# An antibody Fv on the helices of PdcA

An aspartate at the end of a helix is the most distinctive residue of this site on the PdcA protein, since both chains of the starting antibody Fv converged on it. All structures and binding outcomes described here are computational estimates, and none was measured.

Target sequence: MARKYNKLSREALKMLLDGVSRREVKQYLIGKQIGARTAIAVLCRQEMVVLKQRMLGSRQSASSI

Starting Fv: VH: QVQLVQSGAEVKKPGSSVKVSCKASGGSISENRLSWVRQAPGQGLEWMGWIIADLGLINYAQKFQGRVIITADESSNTAYMELNSLKSEDTAVYYCAKKVVSIVPTSSGIGTKTPYIWGQGTMVTVSS VL: DIVLTQTPLSLPVSLGDQASISCRSSQSLYNELTGNQLHWYLQKPGQSPKLLIYKASNRASGVPDRFSGSGSGTDFTLKISRVEAEDLGVYFCSQDGRLSTVTFGAGTKLELK

Structure prediction before any mutation:
Amino acid sequence: MARKYNKLSREALKMLLDGVSRREVKQYLIGKQIGARTAIAVLCRQEMVVLKQRMLGSRQSASSI
Amino acid sequence: QVQLVQSGAEVKKPGSSVKVSCKASGGSISENRLSWVRQAPGQGLEWMGWIIADLGLINYAQKFQGRVIITADESSNTAYMELNSLKSEDTAVYYCAKKVVSIVPTSSGIGTKTPYIWGQGTMVTVSS
Amino acid sequence: DIVLTQTPLSLPVSLGDQASISCRSSQSLYNELTGNQLHWYLQKPGQSPKLLIYKASNRASGVPDRFSGSGSGTDFTLKISRVEAEDLGVYFCSQDGRLSTVTFGAGTKLELK
Repeated sequence: MARKYNKLSREALKMLLDGVSRREVKQYLIGKQIGARTAIAVLCRQEMVVLKQRMLGSRQSASSI
Repeated sequence: QVQLVQSGAEVKKPGSSVKVSCKASGGSISENRLSWVRQAPGQGLEWMGWIIADLGLINYAQKFQGRVIITADESSNTAYMELNSLKSEDTAVYYCAKKVVSIVPTSSGIGTKTPYIWGQGTMVTVSS
Repeated sequence: DIVLTQTPLSLPVSLGDQASISCRSSQSLYNELTGNQLHWYLQKPGQSPKLLIYKASNRASGVPDRFSGSGSGTDFTLKISRVEAEDLGVYFCSQDGRLSTVTFGAGTKLELK
């Protein structure tokens, strides 16, 4: 159970960093039959990871990673 | 198919501002990254900034920080780029470009396709 | 800042020639989650850029198989196996990795000898 959520979280992060829309990422997670509330929680947590990474990177003007 | 249609050409005086619009059809302006890129006559492409409205994210190129404002209006499905304090070197074609990323299932998990869709460009001429 | 250096800046060819264009990045563009976020565009006079190759090696929809991309990290190459008249124009590489800045190479003009 925890291992499945760790994999889904990593996939969601990959999709967000690739530029997939939050709507499509949400639909993907809901399709994994983890419950809609859990799917939204996974999405929101990974969006926070994206925001944190952007905040650290944007001060340097250029970052590929 | 997503399409981007931009507002018409503009002639501006130095010191004024311009606001270029970019209307999406066949997809949401608020989804995916939408970038503004300009090209001075006979020169290369210069990135100005991007917005991902659904994530509440905006990023400006350092050169334009403080002069450029990028916005999106979901109700009209339109993005805007406003450039203030215009100078003659701001004469360029201004493009909007949308990174439309879709999920592609693979045998090992998730792949993505990344079509980029560009607007037709808007010529902005800054002259006395 | 990530700088993309294209070589050559001008590439004169005859129709039917093989063409090769290099893009070198000042920093690695590889990310273990997303791969190489390096893209190739063709721009013809009076037109918007058109995507040819995304993520270093994937042809965009409708792009002929005479176009191929390769490379990883800092060194990337676009190849055209047999140049046709419709392939003439300016080729740009671009990076847009992670949710950071976007960078363009200066361009390579593919033109007839």

Numbering is sequential along each chain rather than following an antibody convention. The aspartate, target D18, formed hydrogen bonds with heavy-chain T112 and light-chain Q37 and a salt bridge with light-chain K55. Nearby, CDR-H3 covered target M15, V20 and Y28, while CDR-L1 lay along target L13 and L17. CDR-H2 and CDR-L3 reached another helical stretch, around target V50 and R54.

Each mutant was built on and compared with the reference, the best design up to that point.

## Loops around the edge of the site

Heavy-chain D54P was predicted to destabilize the complex. The CDR-H2 aspartate had only grazed target R22, and the mutant could not be placed on the target with confidence. Proline restricts the backbone and lacks an amide hydrogen, so it may have disturbed the loop.

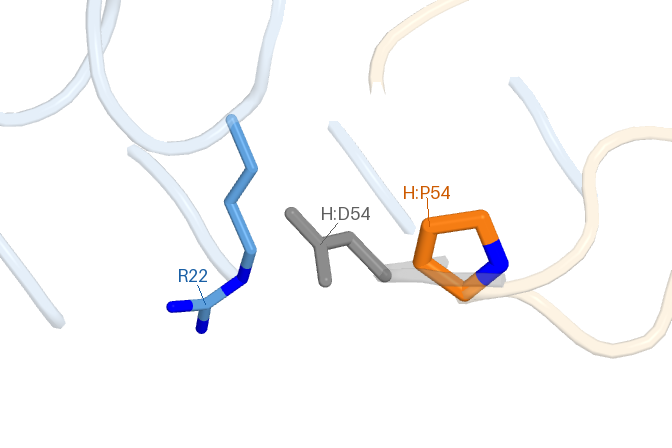
Heavy-chain D54P beside target R22, with the old side chain in gray, the new one in orange and the target in blue. Only one of the repeated predictions is pictured each time, with dashes for its possible hydrogen bonds; the text follows the consensus of the predictions, so the two can differ.

With heavy-chain S102T, predicted affinity was essentially unchanged, and the reference stayed. Serine and threonine both skimmed target E24 from CDR-H3, although heavy-chain I110 gained contact with target E11. The extra methyl group apparently had little to do at such a peripheral position.

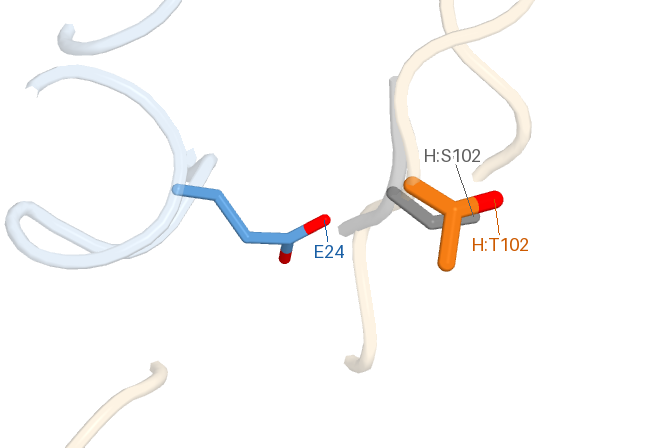
Heavy-chain S102T near target E24.

Heavy-chain N32L combined with light-chain N31K+T101S ranked lower and gave no reliable pose. In CDR-H1, N32 had hydrogen-bonded to the backbone of target G19, which a leucine side chain cannot do. Light-chain N31 had made no lasting contact, and T101 had only brushed target S61. The missing polar group was a plausible cause, but the substitutions could not be separated.

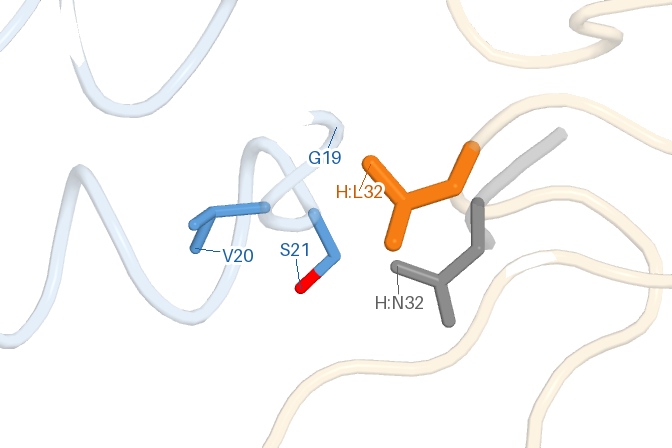
Heavy-chain N32L near target G19, V20 and S21, with the mutant overlaid on the earlier pose.

## The light-chain loops against the target helices

Light-chain G97L was predicted to be damaging. This CDR-L3 glycine had no persistent target contact, and the mutant's placement was uncertain, so the contacts offered no explanation. The loop may have needed glycine's small size or backbone freedom.

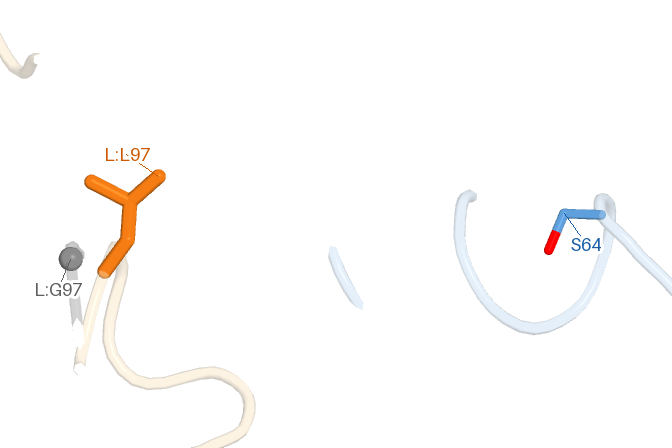
Light-chain G97L near target S64.

Light-chain R98L was predicted to stabilize the complex and became the reference. The CDR-L3 arginine had found no regular partner, whereas leucine rested against target L17. Exchanging a long, charged side chain for an uncharged one probably made this hydrophobic surface easier to cover.

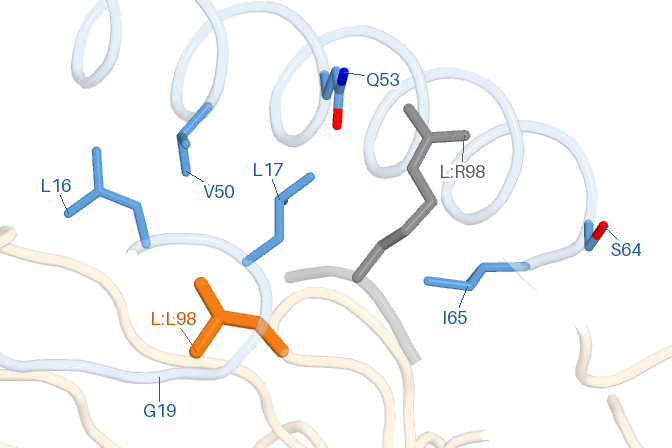
Light-chain R98L among target L16, L17, G19, V50, Q53, S64 and I65.

Predicted affinity decreased with light-chain L99Q. In the reference, this neighboring leucine lay against target V50, Q53 and R54, but glutamine made no consistent contact. Light-chain L98 also left target L17, and the backbone of heavy-chain I58 lost its hydrogen bond to target R54, although heavy-chain L55 gained contact with target R22. A polar amide seemed a poor match for a patch offering valine and the carbon-rich stems of longer side chains.

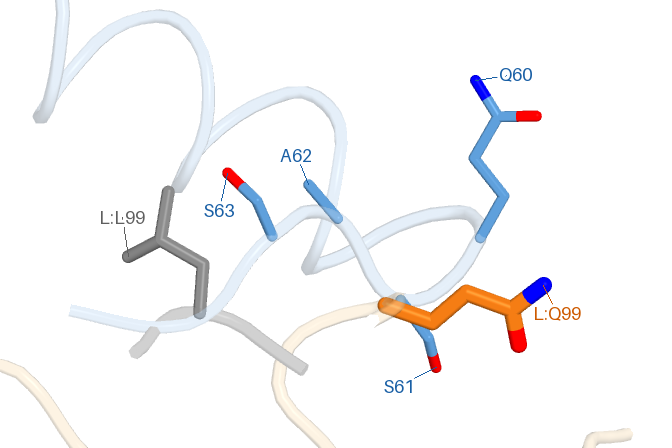
Light-chain L99Q near target Q60, S61, A62 and S63, with the previous binder overlaid on the new pose.

Light-chain L33M was predicted to be tolerated, with no gain to carry forward. The CDR-L1 leucine had touched target R10 and L13, while methionine lay along L13, K14 and L17. Light-chain E32 meanwhile lost its salt bridge to target R10, so the new packing may have been offset by that loss.

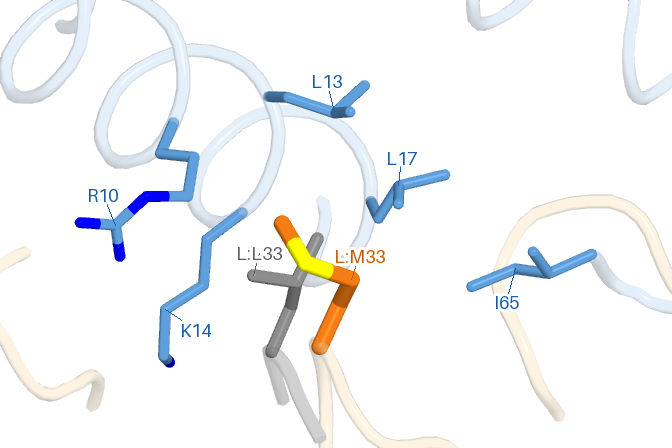
Light-chain L33M with target R10, L13, K14, L17 and I65.

The mutant carrying heavy-chain I110V and light-chain T34A+L99F was predicted to bind worse. Valine in CDR-H3 kept contact with target M15 and Y28 and added E11. Alanine in CDR-L1 scarcely reached target L17 and D18, which threonine had covered, and phenylalanine retained target V50 and R54 but not Q53.

Elsewhere, light-chain Q37 lost its hydrogen bond to target D18, and heavy-chain E31 and D54 stopped packing against target R23 and R22, respectively. No single substitution could be blamed.

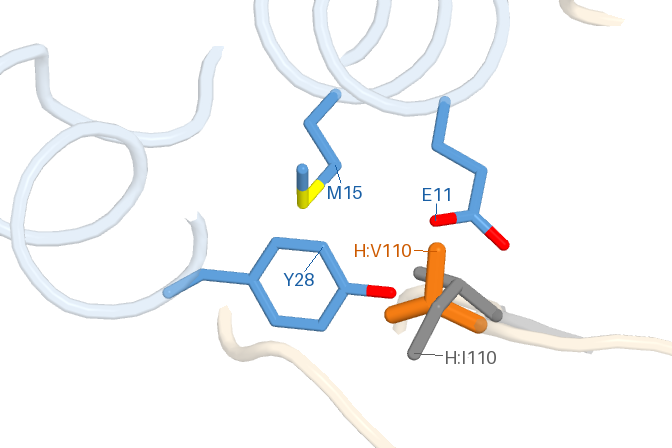
Heavy-chain I110V with target E11, M15 and Y28.

Light-chain L99W also ranked lower. Like phenylalanine, tryptophan contacted target V50 and R54 but missed Q53, and heavy-chain D54 again lost its packing against target R22. Hydrophobicity alone was evidently insufficient: a broad, rigid ring probably fitted this helix surface less well than a branched aliphatic chain.

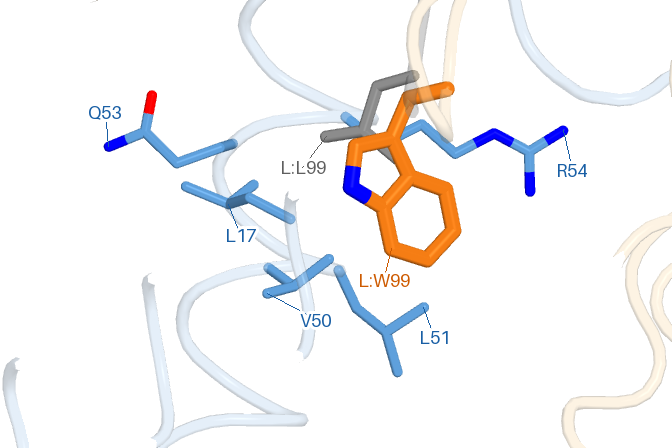
Light-chain L99W with target L17, V50, L51, Q53 and R54.

## The target loop and its flanking surfaces

Heavy-chain L57Y+V101L with light-chain L98I was predicted to be severely damaging, and no dependable pose emerged. In the reference, heavy-chain L57 covered target L51 and R54, heavy-chain V101 sat against target D18, G19 and V20, and light-chain L98 met target L17. Changing the size or branching of all these side chains together may have spoiled the fit.

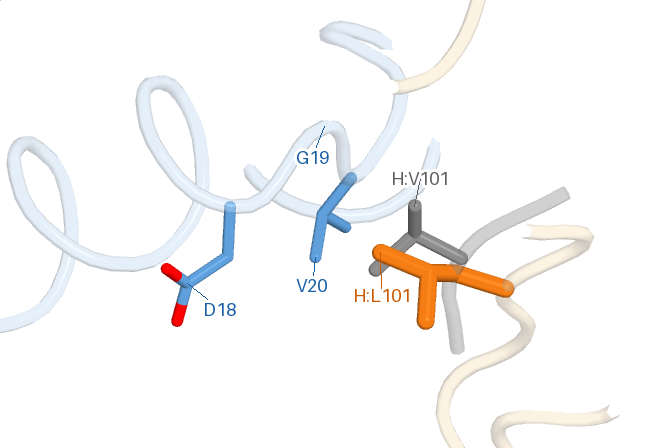
Heavy-chain V101L beside target D18, G19 and V20.

Predicted affinity fell sharply with heavy-chain I58V+V101L and light-chain L33N, again without a trustworthy pose. I58 had bonded to target R54 through its backbone, which valine could in principle still do. Asparagine made the position facing target R10 and L13 polar. V101L was shared with the previous mutant, suggesting limited room against the target loop, but it was never tested alone.

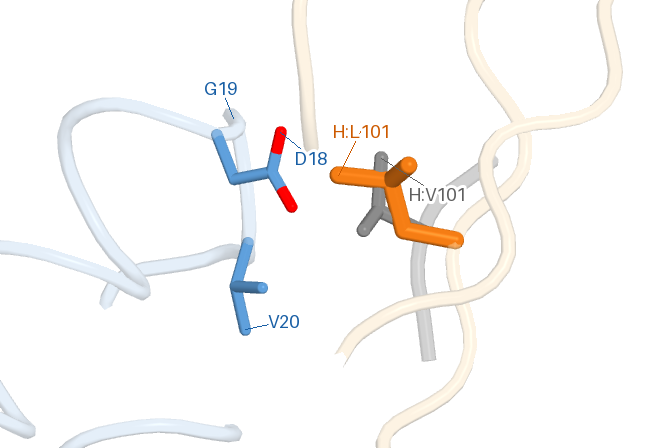
Heavy-chain V101L, from the mutant also carrying heavy-chain I58V and light-chain L33N, at target D18, G19 and V20.

Light-chain L99G was predicted to destabilize the complex. The contacts with target V50, Q53 and R54 disappeared, leaving only a glancing approach to target G57. Heavy-chain W50 gained contact with target R54, while heavy-chain E31 lost its packing against target R23. Together with the polar and aromatic replacements, this suggested that the position needed a medium-sized aliphatic side chain.

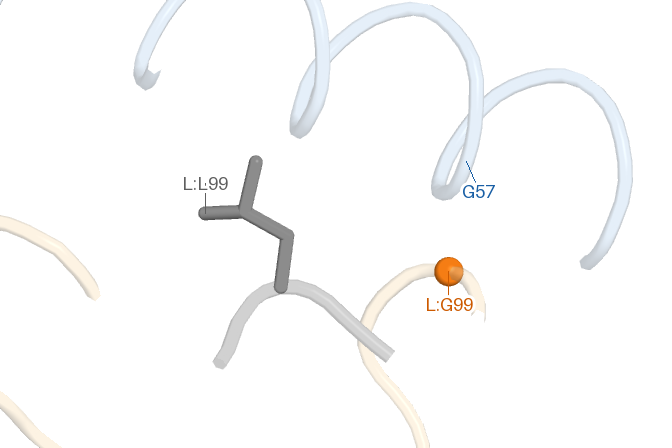
Light-chain L99G near target G57, with the previous binder overlaid on the new pose.

Heavy-chain D54E was predicted to be advantageous and became the new reference. Aspartate had by now been packing against target R22. Glutamate kept that contact and added hydrogen bonds, both from its own backbone and to the backbone of R22, although heavy-chain E31 lost packing against target R23. Because the charge was unchanged, the benefit probably came from the reach and flexibility of the extra methylene group.

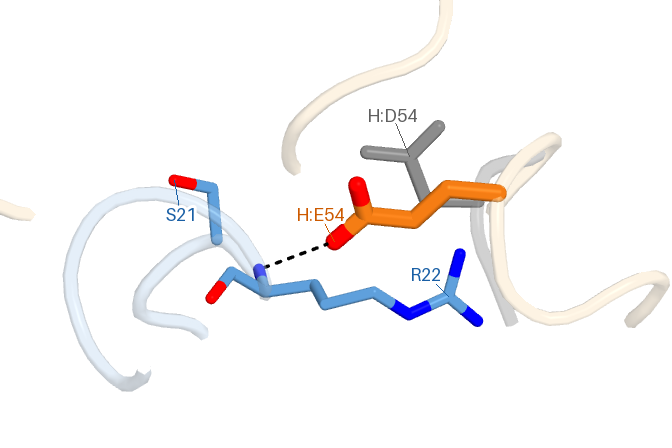
Heavy-chain D54E beside target S21 and R22.

Heavy-chain E54S together with light-chain Q27H+L33R ranked far lower, and its pose was unresolved. Serine removed the long acidic side chain that had engaged target R22. Arginine replaced the leucine against target R10 and L13, bringing positive charge toward an already basic stretch. Light-chain Q27 had no stable contact. Lost reach and repulsion were both possible causes.

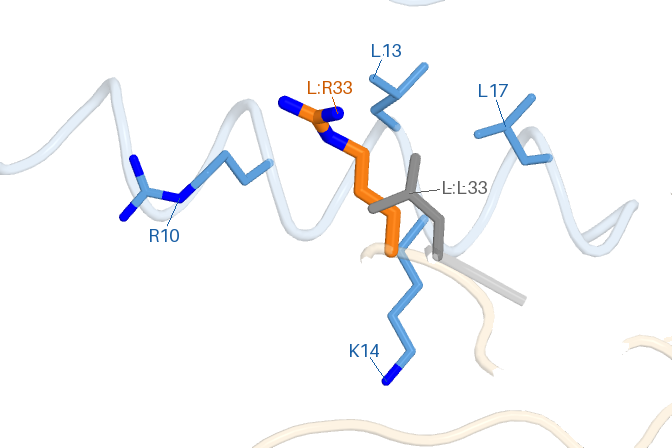
Light-chain L33R with target R10, L13, K14 and L17.

## Around target D18 and G19

Light-chain T34S was predicted to bind worse. Threonine had nestled against target L17 and D18. Serine formed a hydrogen bond to D18 instead, while light-chain Q37 lost its own bond to that residue. As with the earlier alanine, packing diminished, suggesting that threonine's methyl group helped hold this part of the interface together.

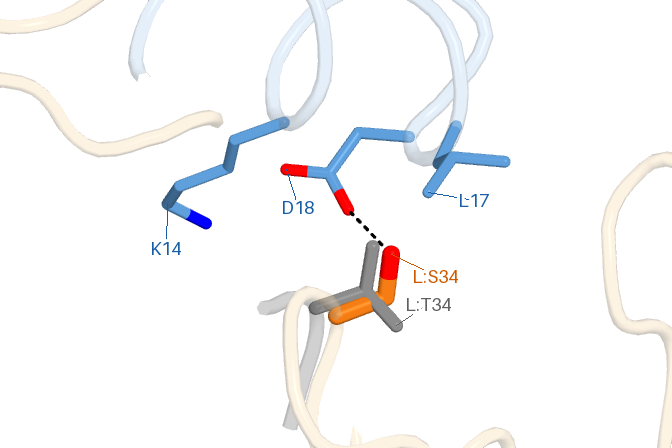
Light-chain T34S with target K14, L17 and D18.

Heavy-chain N32S caused a large decrease in predicted affinity. Asparagine had hydrogen-bonded to the backbone of target G19, whereas serine made no sustained contact. Serine may have been too short to reach, or the amide may have helped shape CDR-H1.

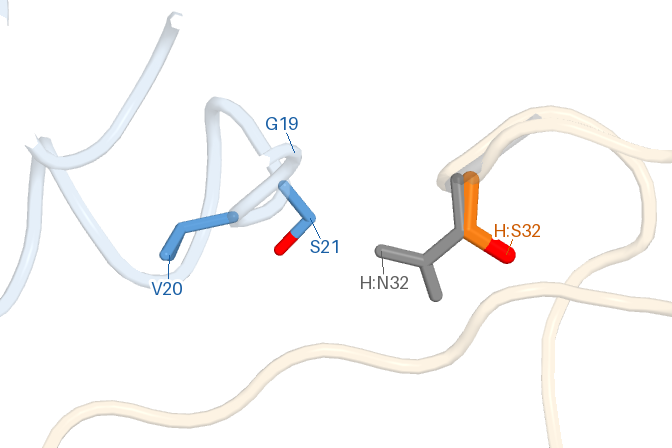
Heavy-chain N32S near target G19, V20 and S21.

Heavy-chain E31V+T112R with light-chain N31F was predicted to destabilize the complex greatly, leaving no credible pose. Heavy-chain E31 had touched target S21 and formed a salt bridge with target R23, which valine cannot make. T112 had packed against and hydrogen-bonded to target D18, and arginine may have been too bulky there despite its complementary charge. Light-chain N31 had no regular partner. The individual effects remained unknown.

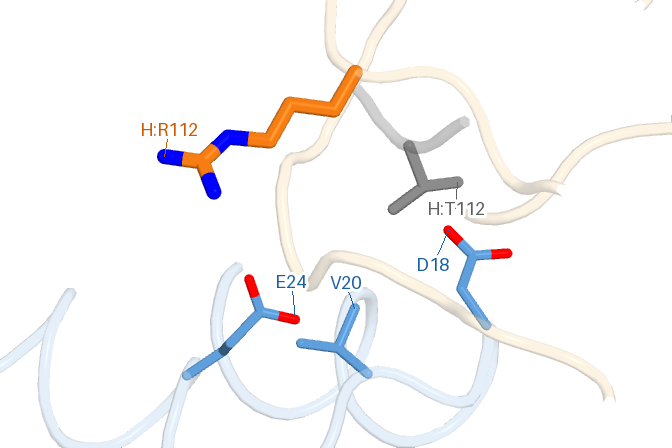
Heavy-chain T112R near target D18, V20 and E24, with the mutant overlaid on the earlier pose.

Heavy-chain P115I plus light-chain L98Q+L99I ranked higher and was carried forward. Neither residue at heavy-chain position 115 held a target contact. Glutamine kept the contacts that light-chain L98 was making with target L17 and G19, and isoleucine preserved those with target V50, Q53 and R54. Heavy-chain I103 gained contact with target Y28, while heavy-chain N32 lost its hydrogen bond to target G19.

These small shifts did not clearly explain the gain, and no substitution could take sole credit. They did indicate that light-chain position 98 need not be strictly hydrophobic, and that the G19 hydrogen bond alone might not explain the preference for heavy-chain N32.

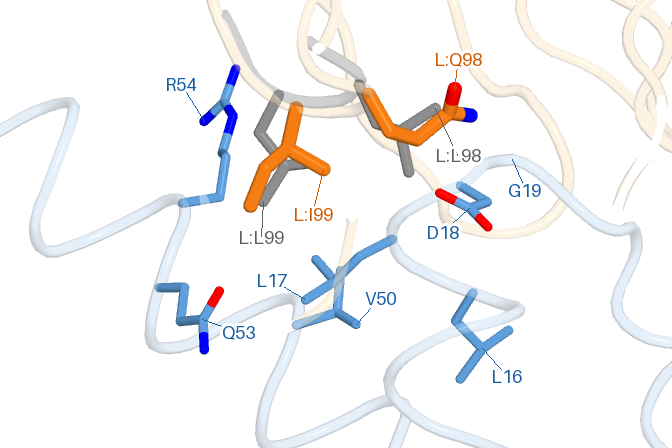
Light-chain L98Q+L99I with target L16, L17, D18, G19, V50, Q53 and R54.

## The interface as a whole

That last mutant was the best design overall, with a confidently modelled interface, and it was predicted to bind far better than the starting Fv. It differed from the start by heavy-chain D54E+P115I and light-chain R98Q+L99I.

Final Fv: VH: QVQLVQSGAEVKKPGSSVKVSCKASGGSISENRLSWVRQAPGQGLEWMGWIIAELGLINYAQKFQGRVIITADESSNTAYMELNSLKSEDTAVYYCAKKVVSIVPTSSGIGTKTIYIWGQGTMVTVSS VL: DIVLTQTPLSLPVSLGDQASISCRSSQSLYNELTGNQLHWYLQKPGQSPKLLIYKASNRASGVPDRFSGSGSGTDFTLKISRVEAEDLGVYFCSQDGQISTVTFGAGTKLELK

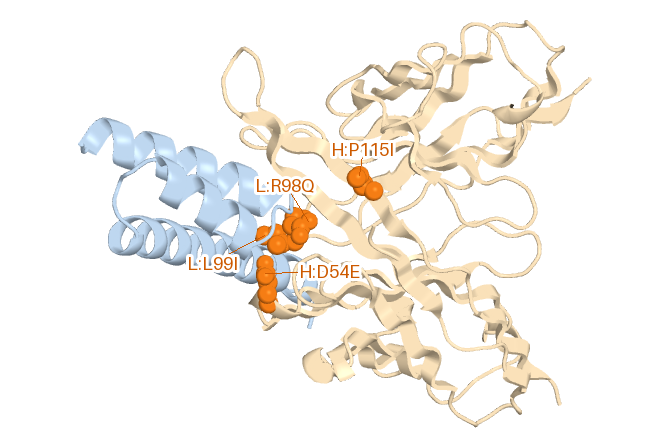
The final complex, with the target in pale blue, the binder in pale orange and side chains that differ from the start as orange spheres.

The predictions favored keeping target D18 surrounded by heavy-chain T112 and light-chain Q37 and K55, with light-chain T34 packing beside it. Aliphatic heavy-chain V101, I103 and I110 covered the neighboring surface around target V20 and Y28. Target R22 was best served by glutamate at heavy-chain position 54, while heavy-chain E31 and light-chain E32 paired with target R23 and R10.

The patch formed by target V50, Q53 and R54 favored leucine or isoleucine at light-chain position 99, with heavy-chain L57 and the I58 backbone alongside. Target L17 accepted an uncharged leucine or glutamine at light-chain position 98, and target L13 accepted leucine or methionine at light-chain position 33.

The predictions argued against polar, aromatic or absent side chains at light-chain position 99, and against shortening light-chain T34 or heavy-chain N32 to serine. They also disfavored proline at heavy-chain position 54 and leucine in place of light-chain G97. Enlarging heavy-chain V101 or T112 and making light-chain L33 polar or charged looked risky too, although that evidence came only from combined substitutions.